# Nanobody substitutions at a helical site on an Apiospora protein

A helical surface that mixes hydrocarbon side chains with amides and charges poses a chemical problem: a binder must cover the nonpolar parts without stranding polar groups away from water. Here that surface belongs to a fungal N-terminal domain-containing protein from Apiospora.

Target sequence, possibly a single domain: MAAEVGLAASVAGLLSLGIQLTSGITSFLDALENRQDELESARRQNVALTAALATIKTARFQNQQHNYAIIQSTQSCEAELRAVESLLAELANCDTSTWQKRLKNKKQKFSYAFDRKKVQLLVHRLQNANEILQLTISGLGL

Starting nanobody: QVQLVESGGGLVQPGRSLRLSCAASGYDISPFPVAWYRQAPGKQRELVASINRDGSTGYADSVKGRFTISRDNGKNTVYLQMNSLKPEDTAVYYCNVPVFDYWGQGTQVTVSS

Predicted structure:
């Protein structure tokens, strides 16, 4: 059973993970070699998530109470972000032939091949995270 | 925020070995690929070696058989073992986590008699 985690600790964990992931998603999307509608959807969701995290990060609220509904929504959002992290790691995987091809073609920057199915799943997970985060923001009175 | 710190560079004679380290802090980078690059004065930065989460590796032809990339996920650290060093290996060496586009400040390796 998970220990009782206070609101401030739950929010700090969410912010730490979310800020890193939204930065990584931006970099990943900038490095994709394709311009599909799914990429625009992923970018919009990522921008929305970035803004929501910034709102929470700059907000003033006190670590004064255990509101289980808000803590639960925060933890649920973090769980969705952990799924995003796993998916990003799969999308970022490179094999040896890809590395050698980049060296041979003098490409110094990473670029990633478009995987439509995994990008669609990324959009879905980001949408879920954004929806849950809005509940958390409402619960925080923001 | 991810911070990457390279260490282990120095001045060595040809034929000697060095081991570079790239220690990450602020985020667990073990799920993600990591790469070593180098840049000699007046030249473009070039990819030297890479390692994926599953341990699979890639190397530039100029270092194959002499350099070995490895990682210790328990220490959140990636290594570059450089054997049989040549003057042509003289460069600033950088580690990079491509997904996050994070770079260390680099460590100088100078191979000279």

Nothing was assayed, so all structures and effects on binding are computed predictions. Each nanobody mutant is compared with the incumbent, the best design so far. Numbering is sequential along each chain.

## p.Asp28Ser + p.Pro98Phe

Asp28 in CDR1 has no stable target contact, while Pro98 in CDR3 rests against target Phe110. The mutant is predicted to bind more weakly. Ser28 stays unengaged, and Phe98 reaches target Ala92, Trp99 and Arg102, among others, in a shifted pose. The larger ring may displace the nanobody.

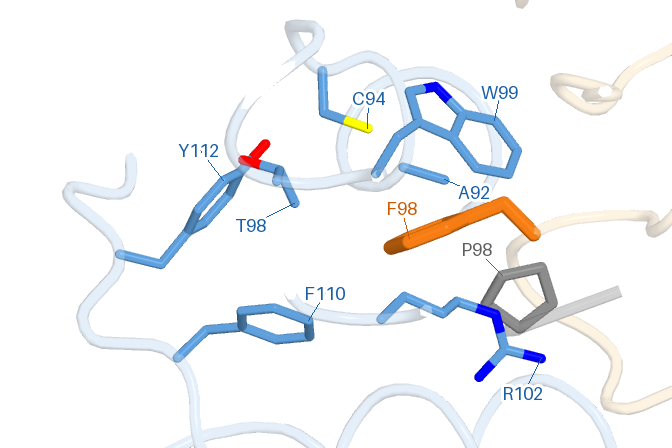
p.Pro98Phe near target Trp99, Arg102 and Phe110, with the old side chain gray, the new one orange and target residues blue. These views use one predicted model apiece and draw its polar contacts as dashes; the text goes by what most predictions agree on, which may be fewer bonds.

## p.Val99Leu + p.Asp101Asn

In CDR3, Val99 contacts target Leu88 and Ala92, and Asp101 grazes target Ser27. Computed binding goes down. Leu99 adds contacts including target Gly24, Phe28 and Tyr112, while Asn101 has no steady partner. The broader packing does not explain the loss.

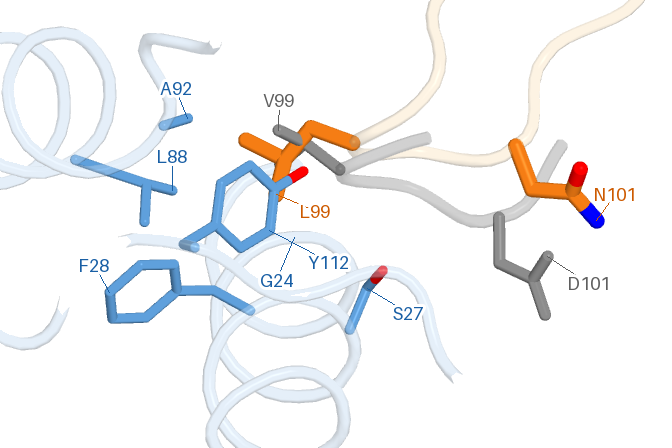
p.Val99Leu + p.Asp101Asn with target Ser27, Phe28, Leu88 and Ala92.

## p.Ser50Ile + p.Tyr59Thr

In CDR2, Ser50 lies against target Trp99, and Tyr59 brushes target Gln100 and Leu103. Predicted affinity increases, and this mutant becomes the incumbent. Ile50 contacts target Cys94, Trp99 and Phe110, while Thr59 only skims that tryptophan. A branched hydrocarbon plausibly suits these aromatic rings better than a hydroxyl does, although neither substitution is tested alone.

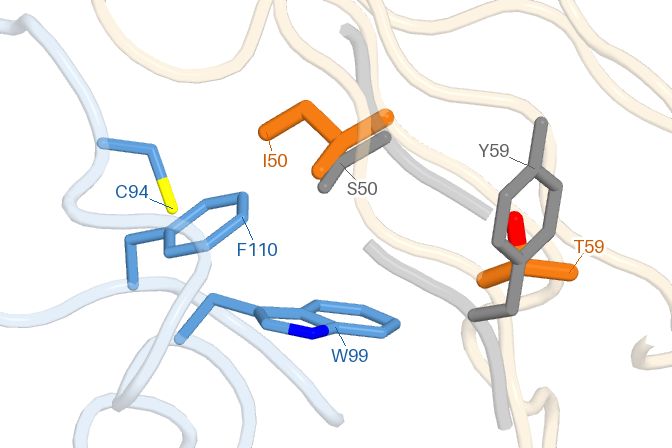
p.Ser50Ile + p.Tyr59Thr with target Cys94, Trp99 and Phe110.

## p.Pro31Lys

Pro31 in CDR1 makes marginal contact with target Ala89. Computed binding is essentially unchanged, so proline stays. Lys31 forms a salt bridge with target Glu85 and a backbone hydrogen bond to target Asn93. The cost of desolvating and ordering lysine may cancel the attraction.

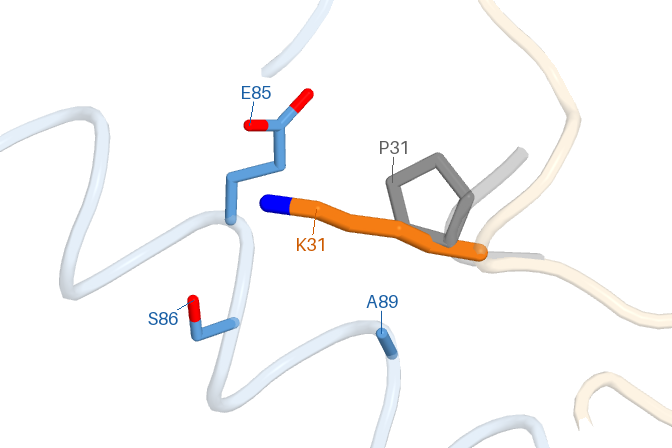
p.Pro31Lys with target Glu85, Ser86 and Ala89.

## p.Tyr27Leu

Tyr27 in CDR1 leans on target Gln20 and hydrogen-bonds to target Glu85. The substitution is predicted to impair binding. Leu27 hardly reaches the glutamine and cannot bond to the glutamate, suggesting that tyrosine's length and hydroxyl are useful here.

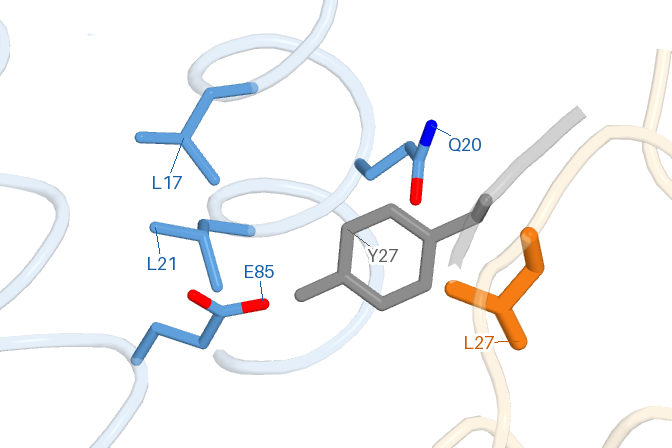
p.Tyr27Leu with target Gln20 and Glu85.

## p.Phe32His + p.Phe100Gly

Phe32 in CDR1 covers target Glu85, Leu88 and Ala89, and Phe100 in CDR3 meets target Gly24 and Leu88. Predicted affinity decreases sharply. No reliable binding geometry emerges. Loss of nonpolar packing is a likely cause, but the two substitutions cannot be separated.

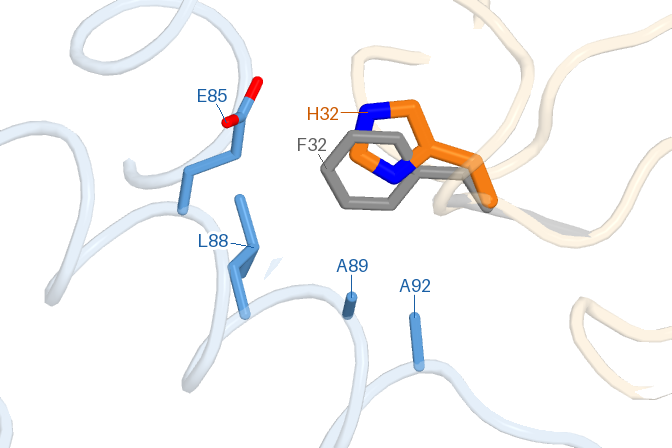
p.Phe32His overlaid on the incumbent's pose, with target Glu85, Leu88 and Ala89.

## p.Asp101Glu

In the current incumbent, Asp101 forms a salt bridge with target Lys109. Predicted affinity stays about level, and aspartate is retained. Glu101 only grazes target Ser27 and Lys109, so the precise geometry of this charge pair may matter little.

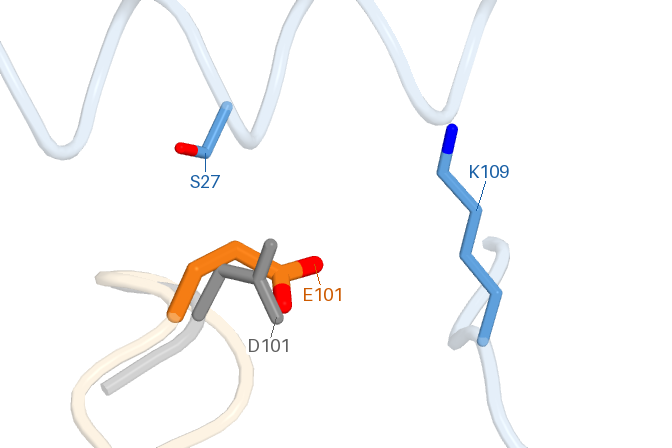
p.Asp101Glu with target Ser27 and Lys109.

## p.Tyr102Arg

Tyr102 in CDR3 hydrogen-bonds to target Gln20. The mutant is predicted to bind more tightly and becomes the incumbent. Arg102 has no persistent target contact. Elsewhere, nanobody Asn52 gains a hydrogen bond to target Trp99, and framework Tyr37 loses its contacts with target Gln108. The benefit may be indirect, as local contacts do not account for it.

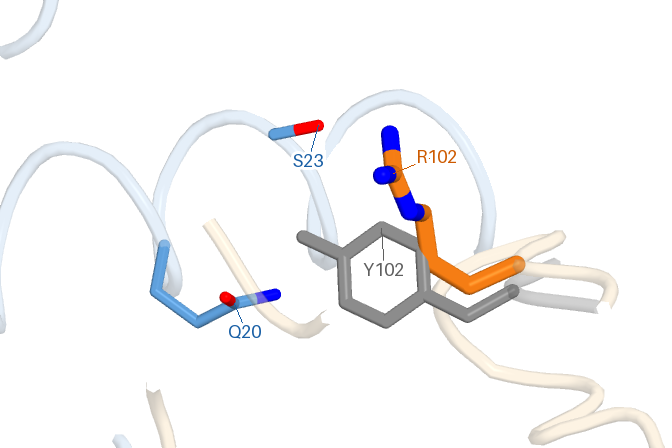
p.Tyr102Arg with target Gln20 and Ser23.

## p.Pro33Asp

Pro33 in CDR1 nestles against target Ala92, Asn93 and Trp99. The substitution is predicted to destabilize the complex severely. The mutant cannot be placed with confidence. A carboxylate is probably costly to bury here, and the loop may also miss proline's rigidity.

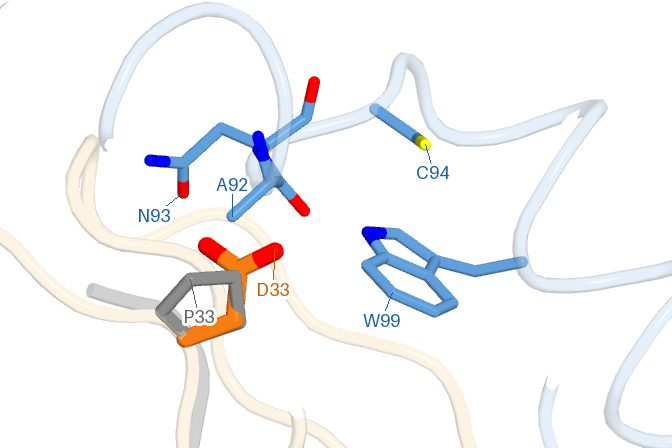
p.Pro33Asp overlaid on the incumbent's pose, with target Ala92, Asn93 and Trp99.

## p.Asn52His

Asn52 in CDR2 hydrogen-bonds to the backbone of target Cys94 and to target Trp99, against which it also sits. Computed binding goes down steeply, leaving no dependable pose. The bulkier imidazole probably cannot reproduce the amide's bonding geometry.

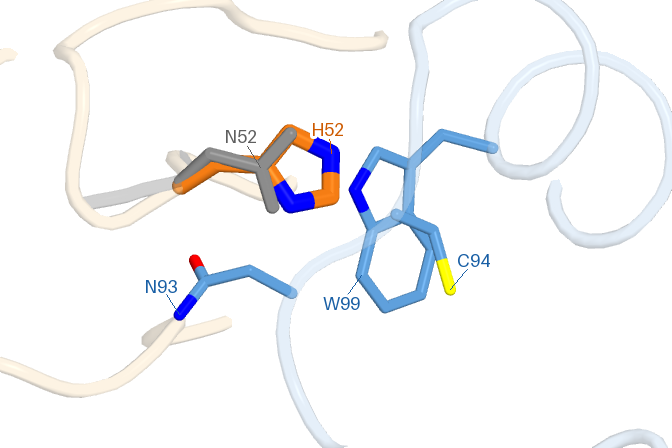
p.Asn52His overlaid on the incumbent's pose, with target Cys94 and Trp99.

## p.Phe100Thr

Phe100 now lies over target Gln20 and Gly24. This mutant is predicted to bind far more weakly, and its placement is uncertain. Glycine leaves an open patch on the target helix that a broad ring can cover but threonine probably cannot.

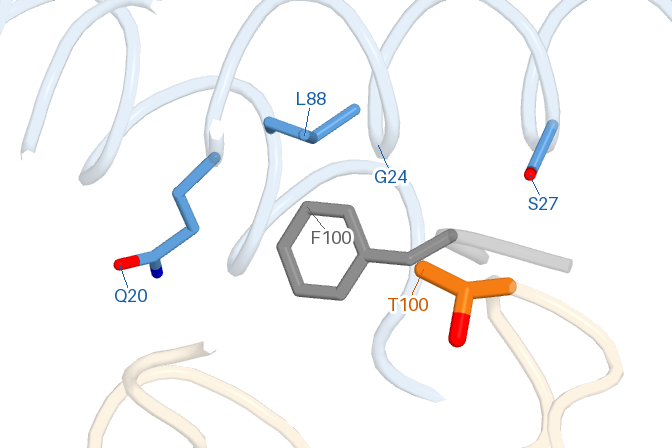
p.Phe100Thr with target Gln20, Gly24 and Leu88.

## p.Gly58Arg

Gly58 in CDR2 lightly touches target Leu103. The substitution is predicted to impair binding greatly. Arg58 finds no steady partner, the nanobody shifts, and hydrogen bonds to target Asn93 and Trp99 disappear, along with packing between framework Leu47 and target Leu103. The position may need glycine's small size or backbone freedom.

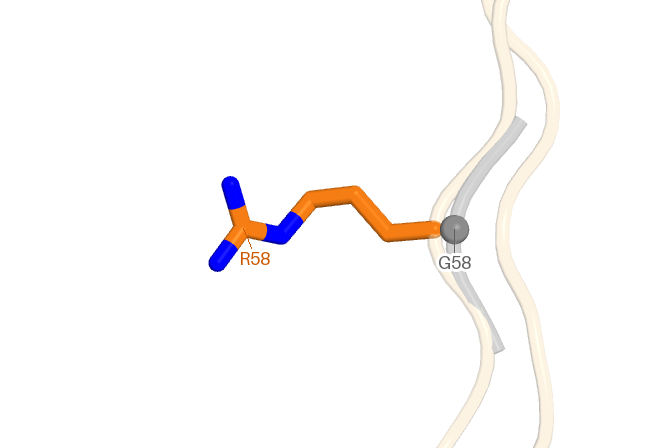
p.Gly58Arg with the incumbent overlaid on the new pose and no target residue near enough to draw.

## p.Tyr27Gln + p.Phe100Met

Both original rings contact target Gln20; Tyr27 also bonds to target Glu85, and Phe100 covers target Gly24. Predicted affinity decreases markedly, and no trustworthy pose results. Flexible chains may be poor replacements for flat rings, consistent with the earlier mutants at both positions.

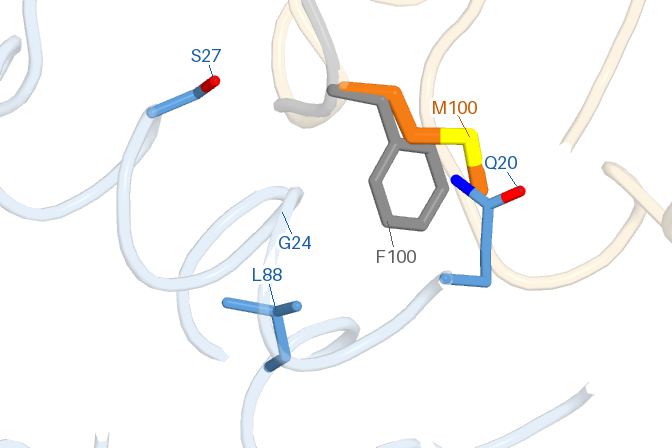
p.Phe100Met overlaid on the incumbent's pose, with target Gln20 and Gly24.

## p.Pro33Glu + p.Ile50Leu

Pro33 meets target Ala92, Asn93 and Trp99, while Ile50 spans target Trp99 and Phe110. The pair is predicted to destabilize the complex strongly. The pose moves, neither new residue holds a contact, and hydrogen bonds to target Asn93, Cys94 and Trp99 are lost. The result echoes p.Pro33Asp and points to the acidic group, though leucine may contribute.

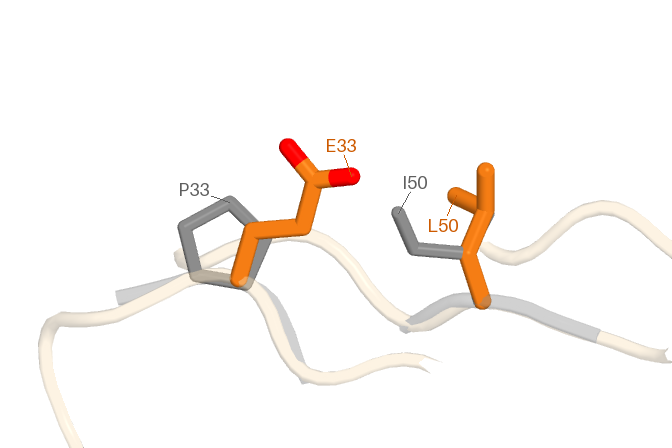
p.Pro33Glu + p.Ile50Leu with the incumbent overlaid on the new pose and no target residue in drawing range.

## p.Ser56Asn + p.Pro98Tyr

Ser56 in CDR2 skims target Thr96, and Pro98 contacts target Phe110. Computed binding goes down. Asn56 makes no lasting contact, Tyr98 lies against target Arg102 instead, and nanobody Val99 loses its backbone hydrogen bond to target Tyr112. As with phenylalanine, a large ring at position 98 may disturb CDR3, but neither is tested alone.

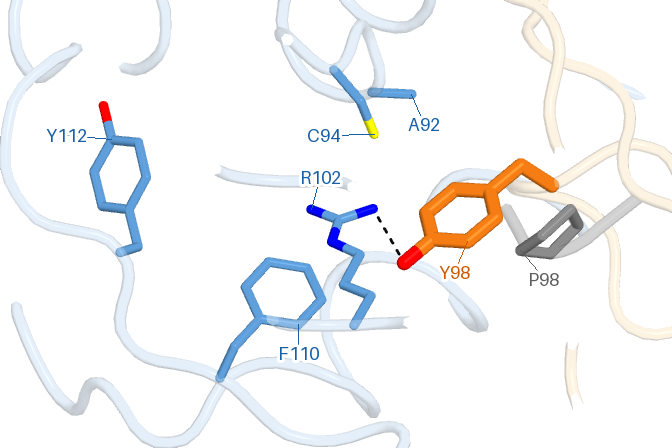
p.Pro98Tyr with target Arg102, Phe110 and Tyr112.

## p.Ser50Ile + p.Tyr59Thr + p.Tyr102Arg

The best design overall carries these three substitutions. It is predicted to bind far more tightly than the starting nanobody, with a confidently modelled interface.

Final sequence: QVQLVESGGGLVQPGRSLRLSCAASGYDISPFPVAWYRQAPGKQRELVAIINRDGSTGTADSVKGRFTISRDNGKNTVYLQMNSLKPEDTAVYYCNVPVFDRWGQGTQVTVSS

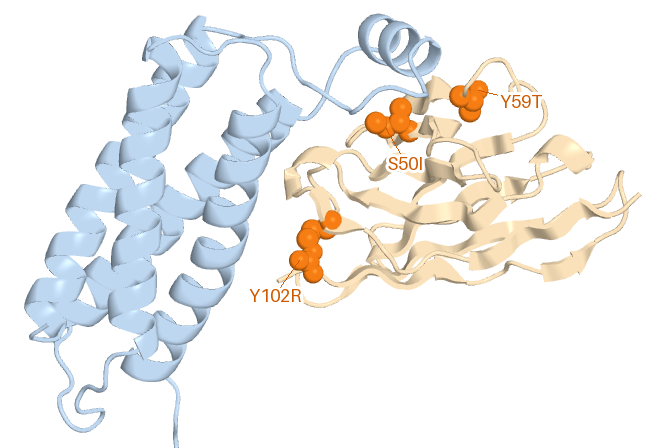
The final complex, with the target pale blue, the nanobody pale orange and the substituted side chains as orange spheres.

For this target, the predictions favor aromatic rings on the helices: nanobody Tyr27 between target Gln20 and Glu85, Phe100 over target Gly24, and probably Phe32 against target Leu88. Around target Trp99, they favor compact, uncharged Pro33, the small amide of Asn52 and, as part of a paired change, nonpolar Ile50. Arginine is preferred to tyrosine at nanobody position 102, for unclear reasons.

They disfavor acidic residues at nanobody position 33, histidine at 52, arginine in place of Gly58, and removal of the rings at 27 or 100. Less certainly, they favor keeping Pro98 and Val99 compact, since extra contacts alone do not ensure tighter predicted binding.